# Design review: a minibinder against the Psoroptidia LAMTOR5 protein

The surface that this binder covers combines one helix of the target with a neighboring strand. It is mostly greasy, with lysines along the helix and a charged stretch at the far end of the strand. The target is late endosomal/lysosomal adaptor and MAPK and MTOR activator 5, a subunit of the Ragulator complex, which helps bring mTORC1 to the lysosome. The binder is an 89-residue minibinder.

Target sequence: MERKIAKICKETLSSSESKLGIIVTDMNGLCLATDGCGDKNLAPTLLKIIQSANKLDENKKESMAIRIDCQDHYINVKQHNNVIVAVYDRY

Starting binder sequence: MTDDDDRDDLRDYLDVVVRDPAAADNLTRLEPYAEPIFRRAAERFGNISSIRIRIRDGGRVIVVRLRNPDGNEAELEFRVSELREALDQ

In silico complex, binder last:
Amino acid sequence: MERKIAKICKETLSSSESKLGIIVTDMNGLCLATDGCGDKNLAPTLLKIIQSANKLDENKKESMAIRIDCQDHYINVKQHNNVIVAVYDRY
Amino acid sequence: MTDDDDRDDLRDYLDVVVRDPAAADNLTRLEPYAEPIFRRAAERFGNISSIRIRIRDGGRVIVVRLRNPDGNEAELEFRVSELREALDQ
């Protein structure tokens, strides 16, 4: 499972000119894969942000998209089934 | 990007970008306040489809823009000092 996720992360970054990094985290806060500028130490932080956001949409199964704007890039965070994916993108 | 030499060059470039303290700081600044921010967002705006977060004023202000599936938007501003006070109660 982790080898397949790591391969997808590498393929995602290599196929994109704008993507700078990726973090994939499970629902226990454990980093399953990271590539590029993704910092695995942020996995517990990403989980807590997503858990807080999940409380906003009690009637939907689909998680919302969260974008965090930084000075020279932004981070898109979304839960996909039982994993949390954060993607660092260049503006 | 399986080759070690190409991978090292890319990682060196990305390490420079990631070491920007503002970028790492934005995630850690948001996390303690995510629950109260999102709770206030839910009180204002039901059925939220996306959230866009921006940190301003040297980290003192968090701006949150909400959107629902119908395309309606709302914007909330939070002062970190006020969020910290609320959490300390």
């Amino acid at each position: 499972m982790e080898r397949k996720i790591a391969k997808i992360c590498k393929e995602t970054l290599s196929s994109s000119e704008s993507k700078l990094g990726i973090i994939v985290t499970d629902m226990n806060g454990l980093c399953l894969a990271t590539d590029g500028c993704g910092d695995k130490n942020l996995a517990p932080t990403l989980l807590k942000i997503i858990q807080s956001a999940n409380k906003l949409d009690e009637n939907k199964k689909e998680s919302m998209a969260i974008r965090i704007d930084c000075q020279d890039h932004y981070i898109n965070v979304k839960q996909h089934n039982n994993v949390i994916v954060a993607v660092y993108d260049r503006y | 990007m399986t080759d070690d030499d190409d991978r090292d060059d890319l990682r060196d470039y990305l390490d420079v970008v990631v070491r920007d303290p503002a970028a790492a700081d934005n995630l850690t600044r948001l996390e303690p306040y995510a629950e109260p921010i999102f709770r206030r967002a839910a009180e204002r705006f039901g059925n939220i489809s996306s959230i866009r977060i921006r940190i301003r004023d040297g980290g003192r202000v968090i701006v949150v823009r909400l959107r629902n599936p119908d395309g309606n938007e709302a914007e909330l501003e939070f002062r970190v000092s006020e969020l910290r006070e609320a959490l300390d109660q």

At the outset, the binder's second helix lay on the target helix. Its Leu27, Leu30, Ala34 and Phe38 met a greasy patch that included target Leu46, Ile49, Ala53 and Leu56, while its Glu35 formed a salt bridge with target Lys55. The binder's first strand, residues 51 to 53, paired backbone to backbone with target Ala65, Arg67 and Asp69. Structures and outcomes alike are computed, not measured, so experiments could show different effects on binding. Each variant below is compared with the working design of the moment.

1. The first mutation was Glu31→Ala, on the binder's second helix. Glu31 had packed against target Thr45, Lys48 and Ile49. Against the target, this mutation was predicted to make for a roughly unchanged binder, and the working design stayed as it was. Ala31 kept only Ile49, but the pose shifted, and binder Tyr13 and Val17 picked up target Leu20 and Cys37. Those gains may have offset the loss.

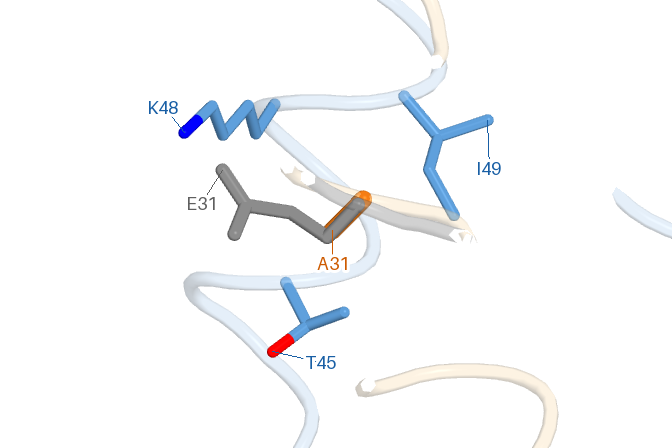
Close-up of Glu31→Ala, with the old side chain in gray, the new one in orange, and target Thr45, Lys48 and Ile49 in blue. Dashes in these pictures mark polar contacts in a single prediction; only those that persist from model to model count as bonds in the text.

2. Thr28→Asn/Ile51→Phe paired a helix position with a strand position. Thr28 had only skirted target Leu42; Ile51 packed on target Met64 and paired through its backbone with Ala65 and Arg67. Were the binder to take on both, the predicted result would be an improvement in binding, so both were carried forward. Asn28 hydrogen-bonded to target Thr45. Phe51 kept the strand pairing and reached Leu56 and Ile66 as well as Met64, as a larger aromatic side chain plausibly could. The pair does not show which mutation mattered.

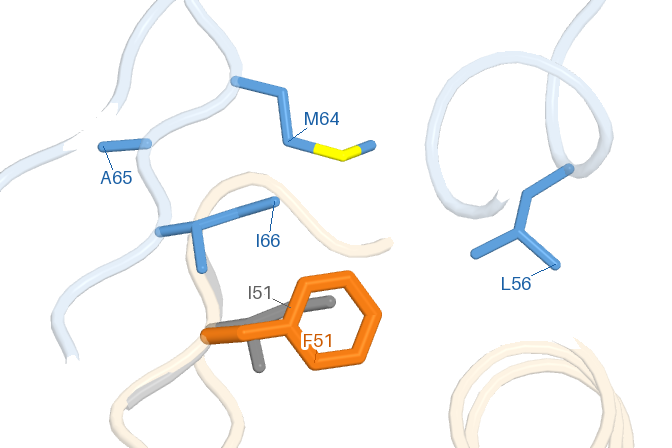
Close-up of Ile51→Phe beside target Leu56, Met64, Ala65 and Ile66.

3. Let's talk about Val16→Leu/Phe38→Met. Val16, on the first helix, had come no more than near target Asp72. Phe38 sat deep in the greasy patch, against target Ile49, Ser52, Ala53, Leu56 and Ile66. Together the mutations were predicted to hurt binding, and neither was kept. The model did not settle on a reliable placement, so new contacts cannot be read. Losing the aromatic ring at 38 is a plausible cause, though Leu16 could have contributed.

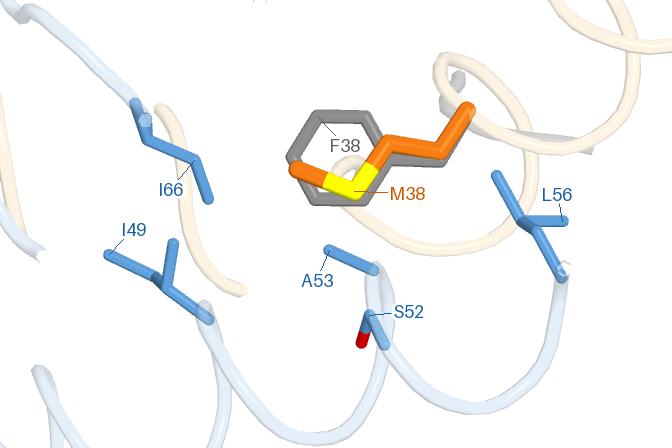
Close-up of Phe38→Met, with target Ile49, Ser52, Ala53, Leu56 and Ile66.

4. Ala24→Glu changed a small residue near the start of the second helix, one that had come close to target Leu42 without really engaging it. According to the structural model, the mutation left binding about unaffected, and Ala24 was retained. Glu24 did pack on Leu42, but its negative charge also lay near target Asp39. The pose shifted, and binder Val17 and Leu30 lost their contacts with target Cys37 and Ile68. A modest gain was probably cancelled by repulsion and these losses.

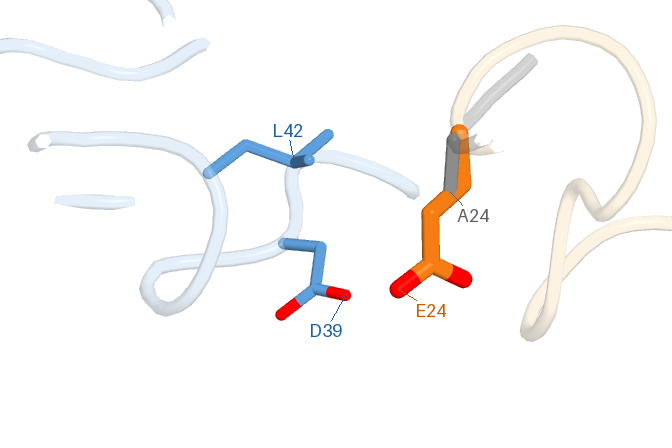
Close-up of Ala24→Glu near target Asp39 and Leu42.

5. Glu31→Gln revisited the helix position that packs on target Thr45, Lys48 and Ile49, this time removing the charge while keeping the length. There was reason to expect binding to the target to be neither clearly stronger nor clearly weaker, and Glu31 remained. Gln31 held all three contacts. The negative charge beside Lys48 therefore seems to have contributed little in the model.

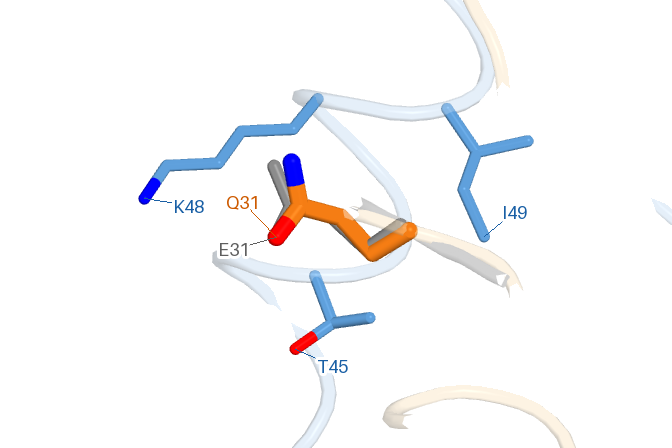
Close-up of Glu31→Gln against target Thr45, Lys48 and Ile49.

6. Ile48→Trp/Ser50→Leu put two bulkier side chains at the start of the binder's strand. Ile48 had been close to target Met64 without firm contact, and Ser50 had packed on target Ala65. Against the target, the pair was predicted to make for a far worse binder, and it was dropped. No trustworthy pose emerged. Added bulk where the strand meets the target may have been hard to fit, but the two positions cannot be separated.

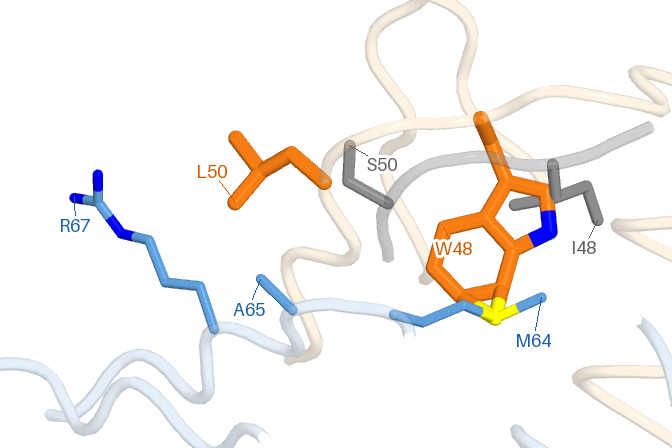
Close-up of Ile48→Trp and Ser50→Leu, with target Met64, Ala65 and Arg67.

7. Glu31→Asp/Glu35→Asp shortened two acids on the second helix. Glu31 had packed on target Thr45, Lys48 and Ile49; Glu35 had packed on Lys55 and formed a salt bridge with it. Were the binder to take on both, the predicted result would be a large loss of binding, so neither went forward. The model gave no dependable placement. Both changes keep the charge and lose length, so reduced reach is one possible reason, at either position or at both.

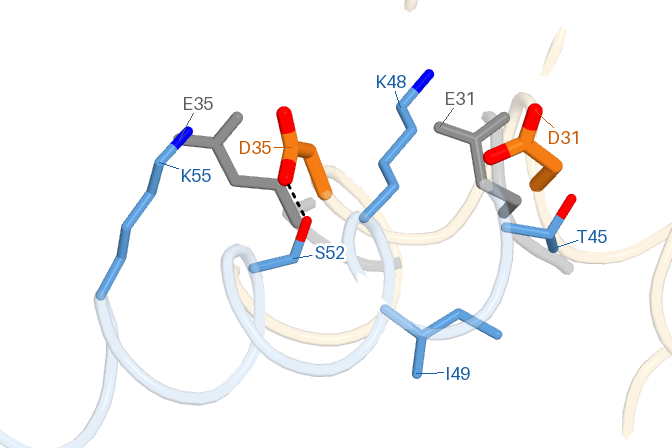
Close-up of Glu31→Asp and Glu35→Asp, with target Thr45, Lys48, Ile49, Ser52 and Lys55.

8. Let's talk about Tyr13→Met, on the binder's first helix. Tyr13 had hovered near target Leu20, Asp72 and Arg90 without settling on any of them. The mutation was predicted to leave binding about the same, and Tyr13 stayed. Met13 made no lasting contact with the target either, which suggests that this position lies at the margin of the interface.

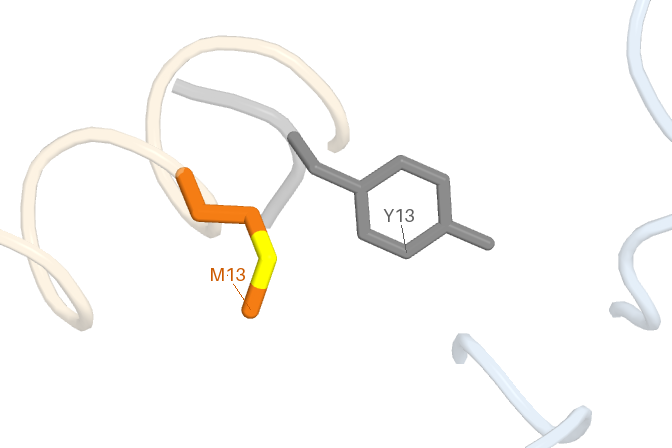
Close-up of Tyr13→Met, with the old binder laid onto the new pose and no target residue near enough to draw.

9. Glu35→Asp/Ala42→His changed two positions on the second helix. Glu35 had packed on target Lys55 and formed a salt bridge with it, and Ala42 had packed on target Leu56. According to the structural model, the pair increased binding to the target, and both mutations joined the working design. Asp35 kept the salt bridge and gained a hydrogen bond to target Ser52; His42 still packed on Leu56. Binder Leu30 and Phe51 lost contacts with Ile68 and Leu56. The added polar contact may have helped, but His42 shares any credit.

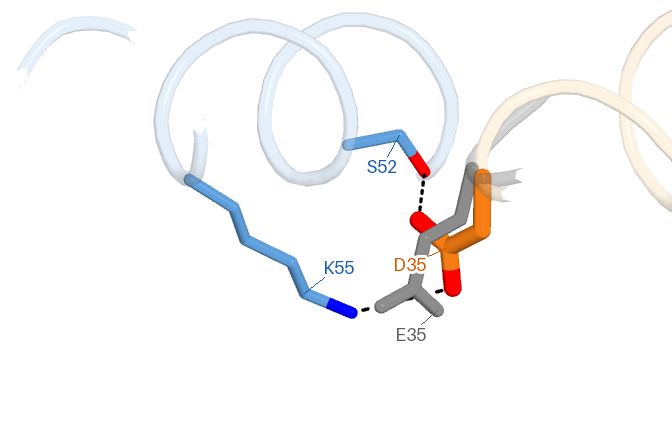
Close-up of Glu35→Asp, with target Ser52 and Lys55.

10. Ser50→Ala, in the binder's first strand, replaced a small polar residue that packed on target Ala65. There was reason to expect that it made binding to the target weaker, and Ser50 was kept. Ala50 was left only loosely near Ala65, although binder Leu30 gained target Ile68. The lost hydroxyl group, and the contact that went with it, probably mattered.

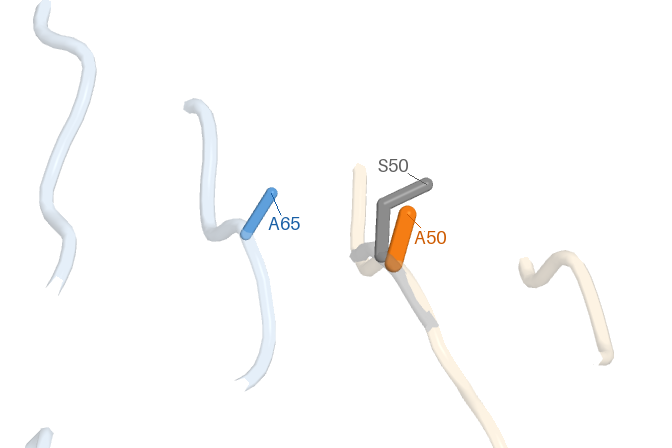
Close-up of Ser50→Ala beside target Ala65.

11. Arg19→Leu/Ser50→His combined a loop residue with the same strand position. Arg19 had formed a salt bridge with target Asp39, and Ser50 had packed on Ala65. Against the target, the pair was predicted to make for a worse binder, and it was set aside. Leu19 made no steady contact, while His50 still packed on Ala65. An uncharged Leu cannot replace the salt bridge, which probably explains part of the loss, though His50 may share the blame.

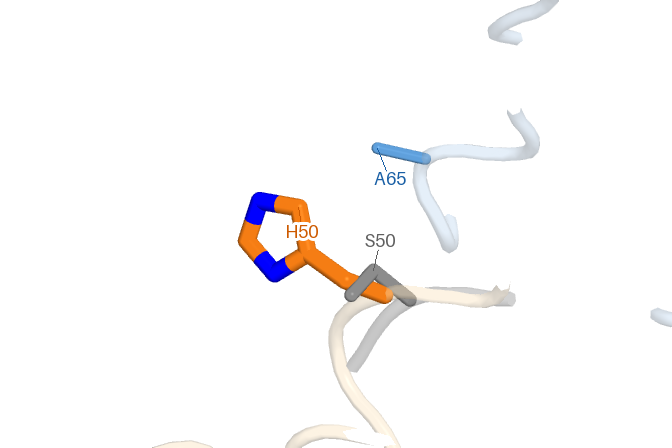
Close-up of Ser50→His beside target Ala65.

12. Arg52→Thr altered a strand residue in a mixed setting. Arg52 formed a salt bridge with target Asp69, yet packed on target Arg67, which carries the same charge. Were the binder to take on this mutation, the predicted result would be a loss of binding, so Arg52 stayed. Thr52 still packed on Arg67 but gave up the salt bridge, the likeliest cost in this version of the design. A new contact between binder Ile53 and target Ile68 did not make up for it.

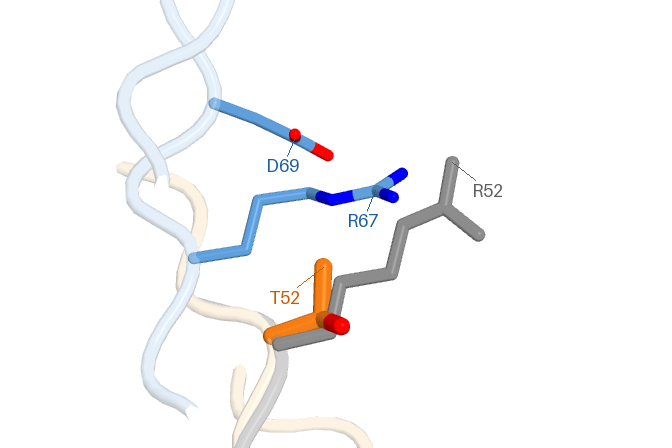
Close-up of Arg52→Thr, with target Arg67 and Asp69.

13. Let's talk about Arg52→Glu/Ile53→Met. Arg52 held its salt bridge with target Asp69 and packed on Arg67, while Ile53 paired through its backbone with Arg67 and Asp69. Together the mutations were predicted to hurt binding badly, and they were discarded. The model offered no reliable pose. Reversing the charge near Asp69 would be expected to cause repulsion, but Met53 was not tested apart from it.

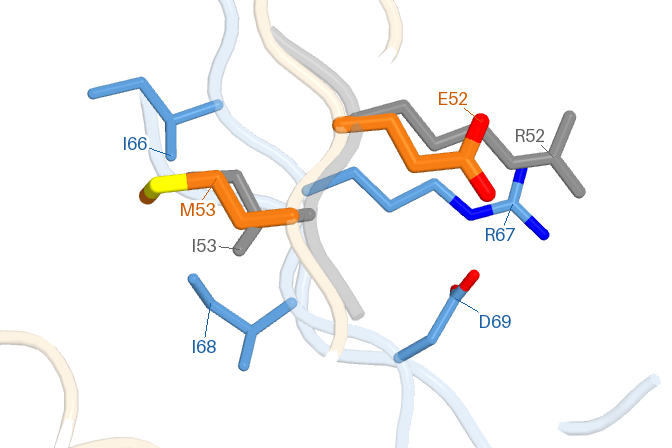
Close-up of Arg52→Glu and Ile53→Met, with target Ile66, Arg67, Ile68 and Asp69.

14. Ala22→Glu fell at the start of the second helix, where Ala22 had come near target Cys70 without a firm contact. According to the structural model, this mutation increased binding to the target by a large margin, and it entered the working design. Glu22 packed on Cys70 and Gln71, and its side chain hydrogen-bonded to the backbone of Gln71. Binder Asp20 gained Tyr88, while Leu27 lost Leu42 and Ile75. The longer, polar side chain probably supplied what Ala could not.

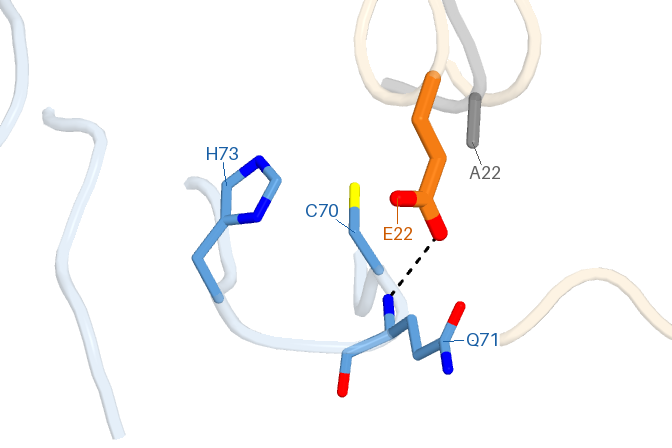
Close-up of Ala22→Glu, with target Cys70, Gln71 and His73.

15. Phe51→Leu/Arg54→Lys made two conservative changes in the strand. Phe51 had packed on target Leu56 and Met64 while pairing with Ala65 and Arg67; Arg54 had packed on Asp69. There was reason to expect binding to the target to be neither clearly stronger nor clearly weaker, and the working design did not change. Leu51 lost Leu56 but kept Met64 and the backbone pairing, and Lys54 still packed on Asp69. The greasy and positive characters were both preserved, which may be why little changed.

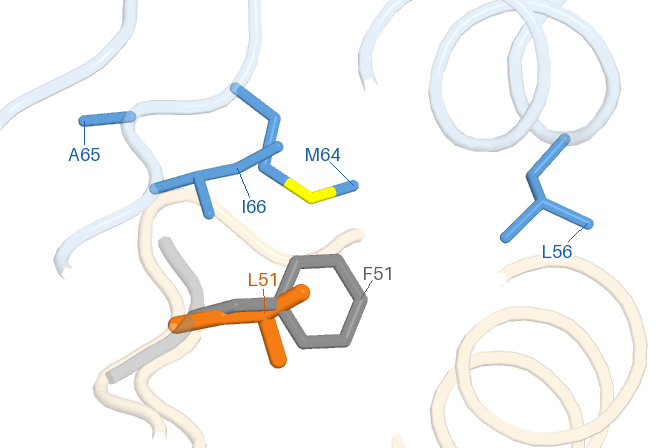
Close-up of Phe51→Leu, with target Leu56, Met64, Ala65 and Ile66.

16. Arg11→Lys/Glu22→Asn joined a first-helix residue that had no steady target contact to Glu22, which packed on target Cys70 and Gln71 and hydrogen-bonded to the Gln71 backbone. Against the target, the pair was predicted to make for a far worse binder, and it was rejected. Asn22 still hydrogen-bonded to Gln71 but lost the packing, and binder Asp20 and Ala23 lost Tyr88 and Ile75. The shorter side chain at 22 is the likelier cause, though Lys11 was not ruled out.

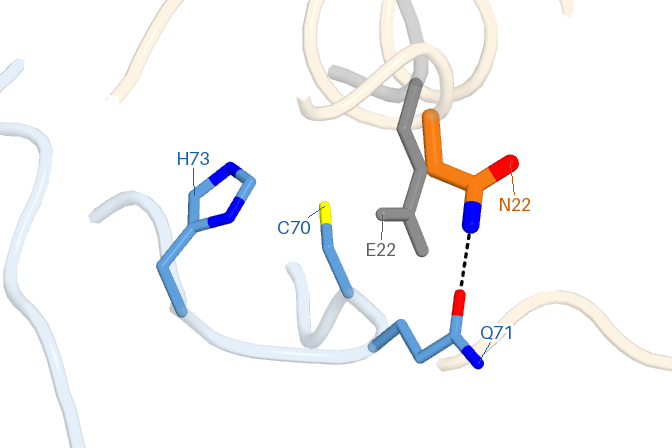
Close-up of Glu22→Asn, with target Cys70, Gln71 and His73.

17. Arg52→Thr was tried again, now with Glu22, Asp35 and His42 all in place. Arg52 had the same contacts as before: packing on target Arg67 and a salt bridge with Asp69. Were the binder to take on the mutation here, the predicted result would be roughly no change in binding, and Arg52 was left in place. Thr52 again kept Arg67 and lost the salt bridge. The contacts do not explain why this cost less than it had before Glu22 was present.

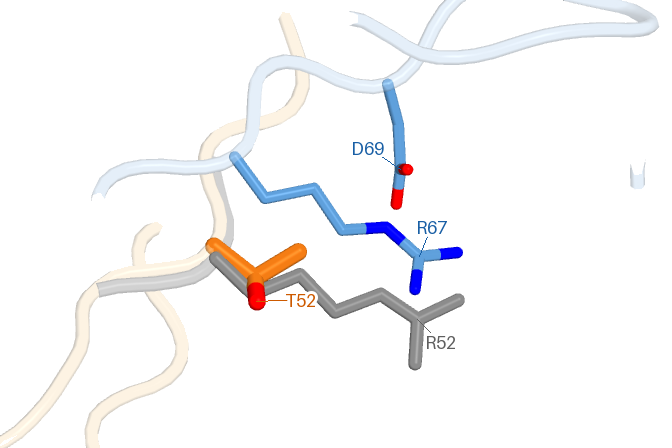
Close-up of Arg52→Thr in the later design, with target Arg67 and Asp69.

18. Let's talk about Phe51→Ile, which restored the original strand residue. Phe51 had packed on target Leu56 and Met64 and paired with Ala65 and Arg67. The mutation was predicted to leave binding about the same, and Phe51 stayed. Ile51 lost Leu56 but kept Met64 and the pairing, and neighboring Ile48 gained Met64. A greasy side chain seems to be enough here, with no clear need for an aromatic one.

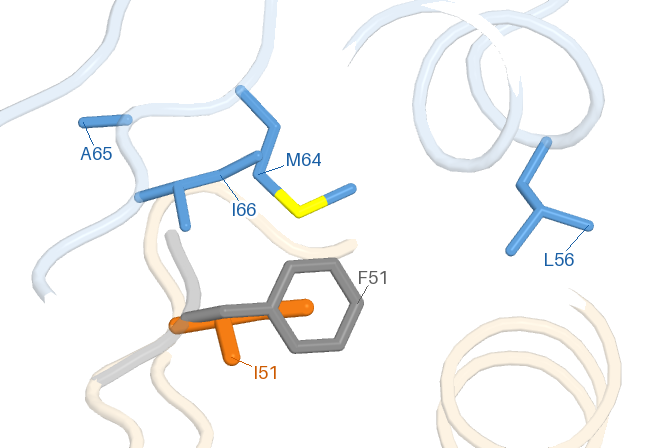
Close-up of Phe51→Ile, with target Leu56, Met64, Ala65 and Ile66.

The best design overall was the one reached with Ala22→Glu. It also carries Thr28→Asn, Glu35→Asp, Ala42→His and Ile51→Phe, and it is predicted to bind far better than the starting design.

Best binder sequence: MTDDDDRDDLRDYLDVVVRDPEAADNLNRLEPYADPIFRRAHERFGNISSFRIRIRDGGRVIVVRLRNPDGNEAELEFRVSELREALDQ

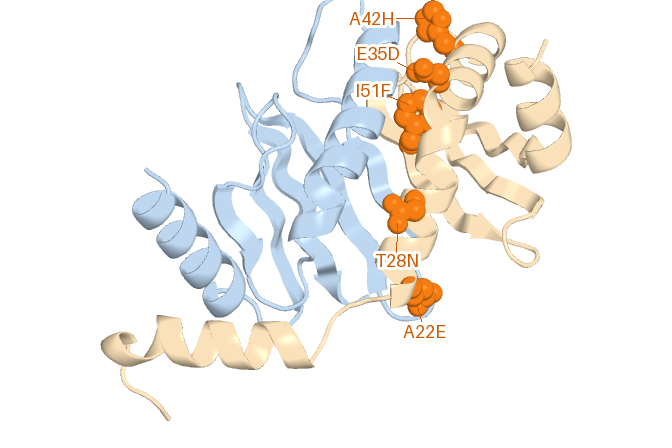
The whole complex, with the target in pale blue, the binder in pale orange, and the side chains that differ from the start as orange spheres.

What this target wants, as far as the predictions go, is a greasy helix face with well-placed polar contacts around it, beside a paired strand. Leu27, Leu30 and Phe38 fill the greasy patch; the predictions favor keeping Phe38, though Met was tried there only alongside another change. Position 22 has the clearest lesson: Glu, long enough to pack on Cys70 and Gln71 and to hydrogen-bond, was strongly favored over Ala, and shortening it to Asn coincided with a large loss.

Position 35 favors an acid facing Lys55. Asp did well there beside His42 but badly beside Asp31, which casts suspicion on Asp31 without proving it. Position 31 itself tolerated Ala and Gln. Asn28 gains a hydrogen bond to Thr45, but its own share of the benefit is unknown.

In the strand, position 50 favors Ser: Ala alone was worse, and Leu and His both appeared in losing pairs. Position 51 needs a greasy residue, and Phe, Ile and Leu looked interchangeable in the later design. At 52, Arg is the safer choice, since Thr was costly in one version and neutral in another, while Glu near Asp69 is best avoided.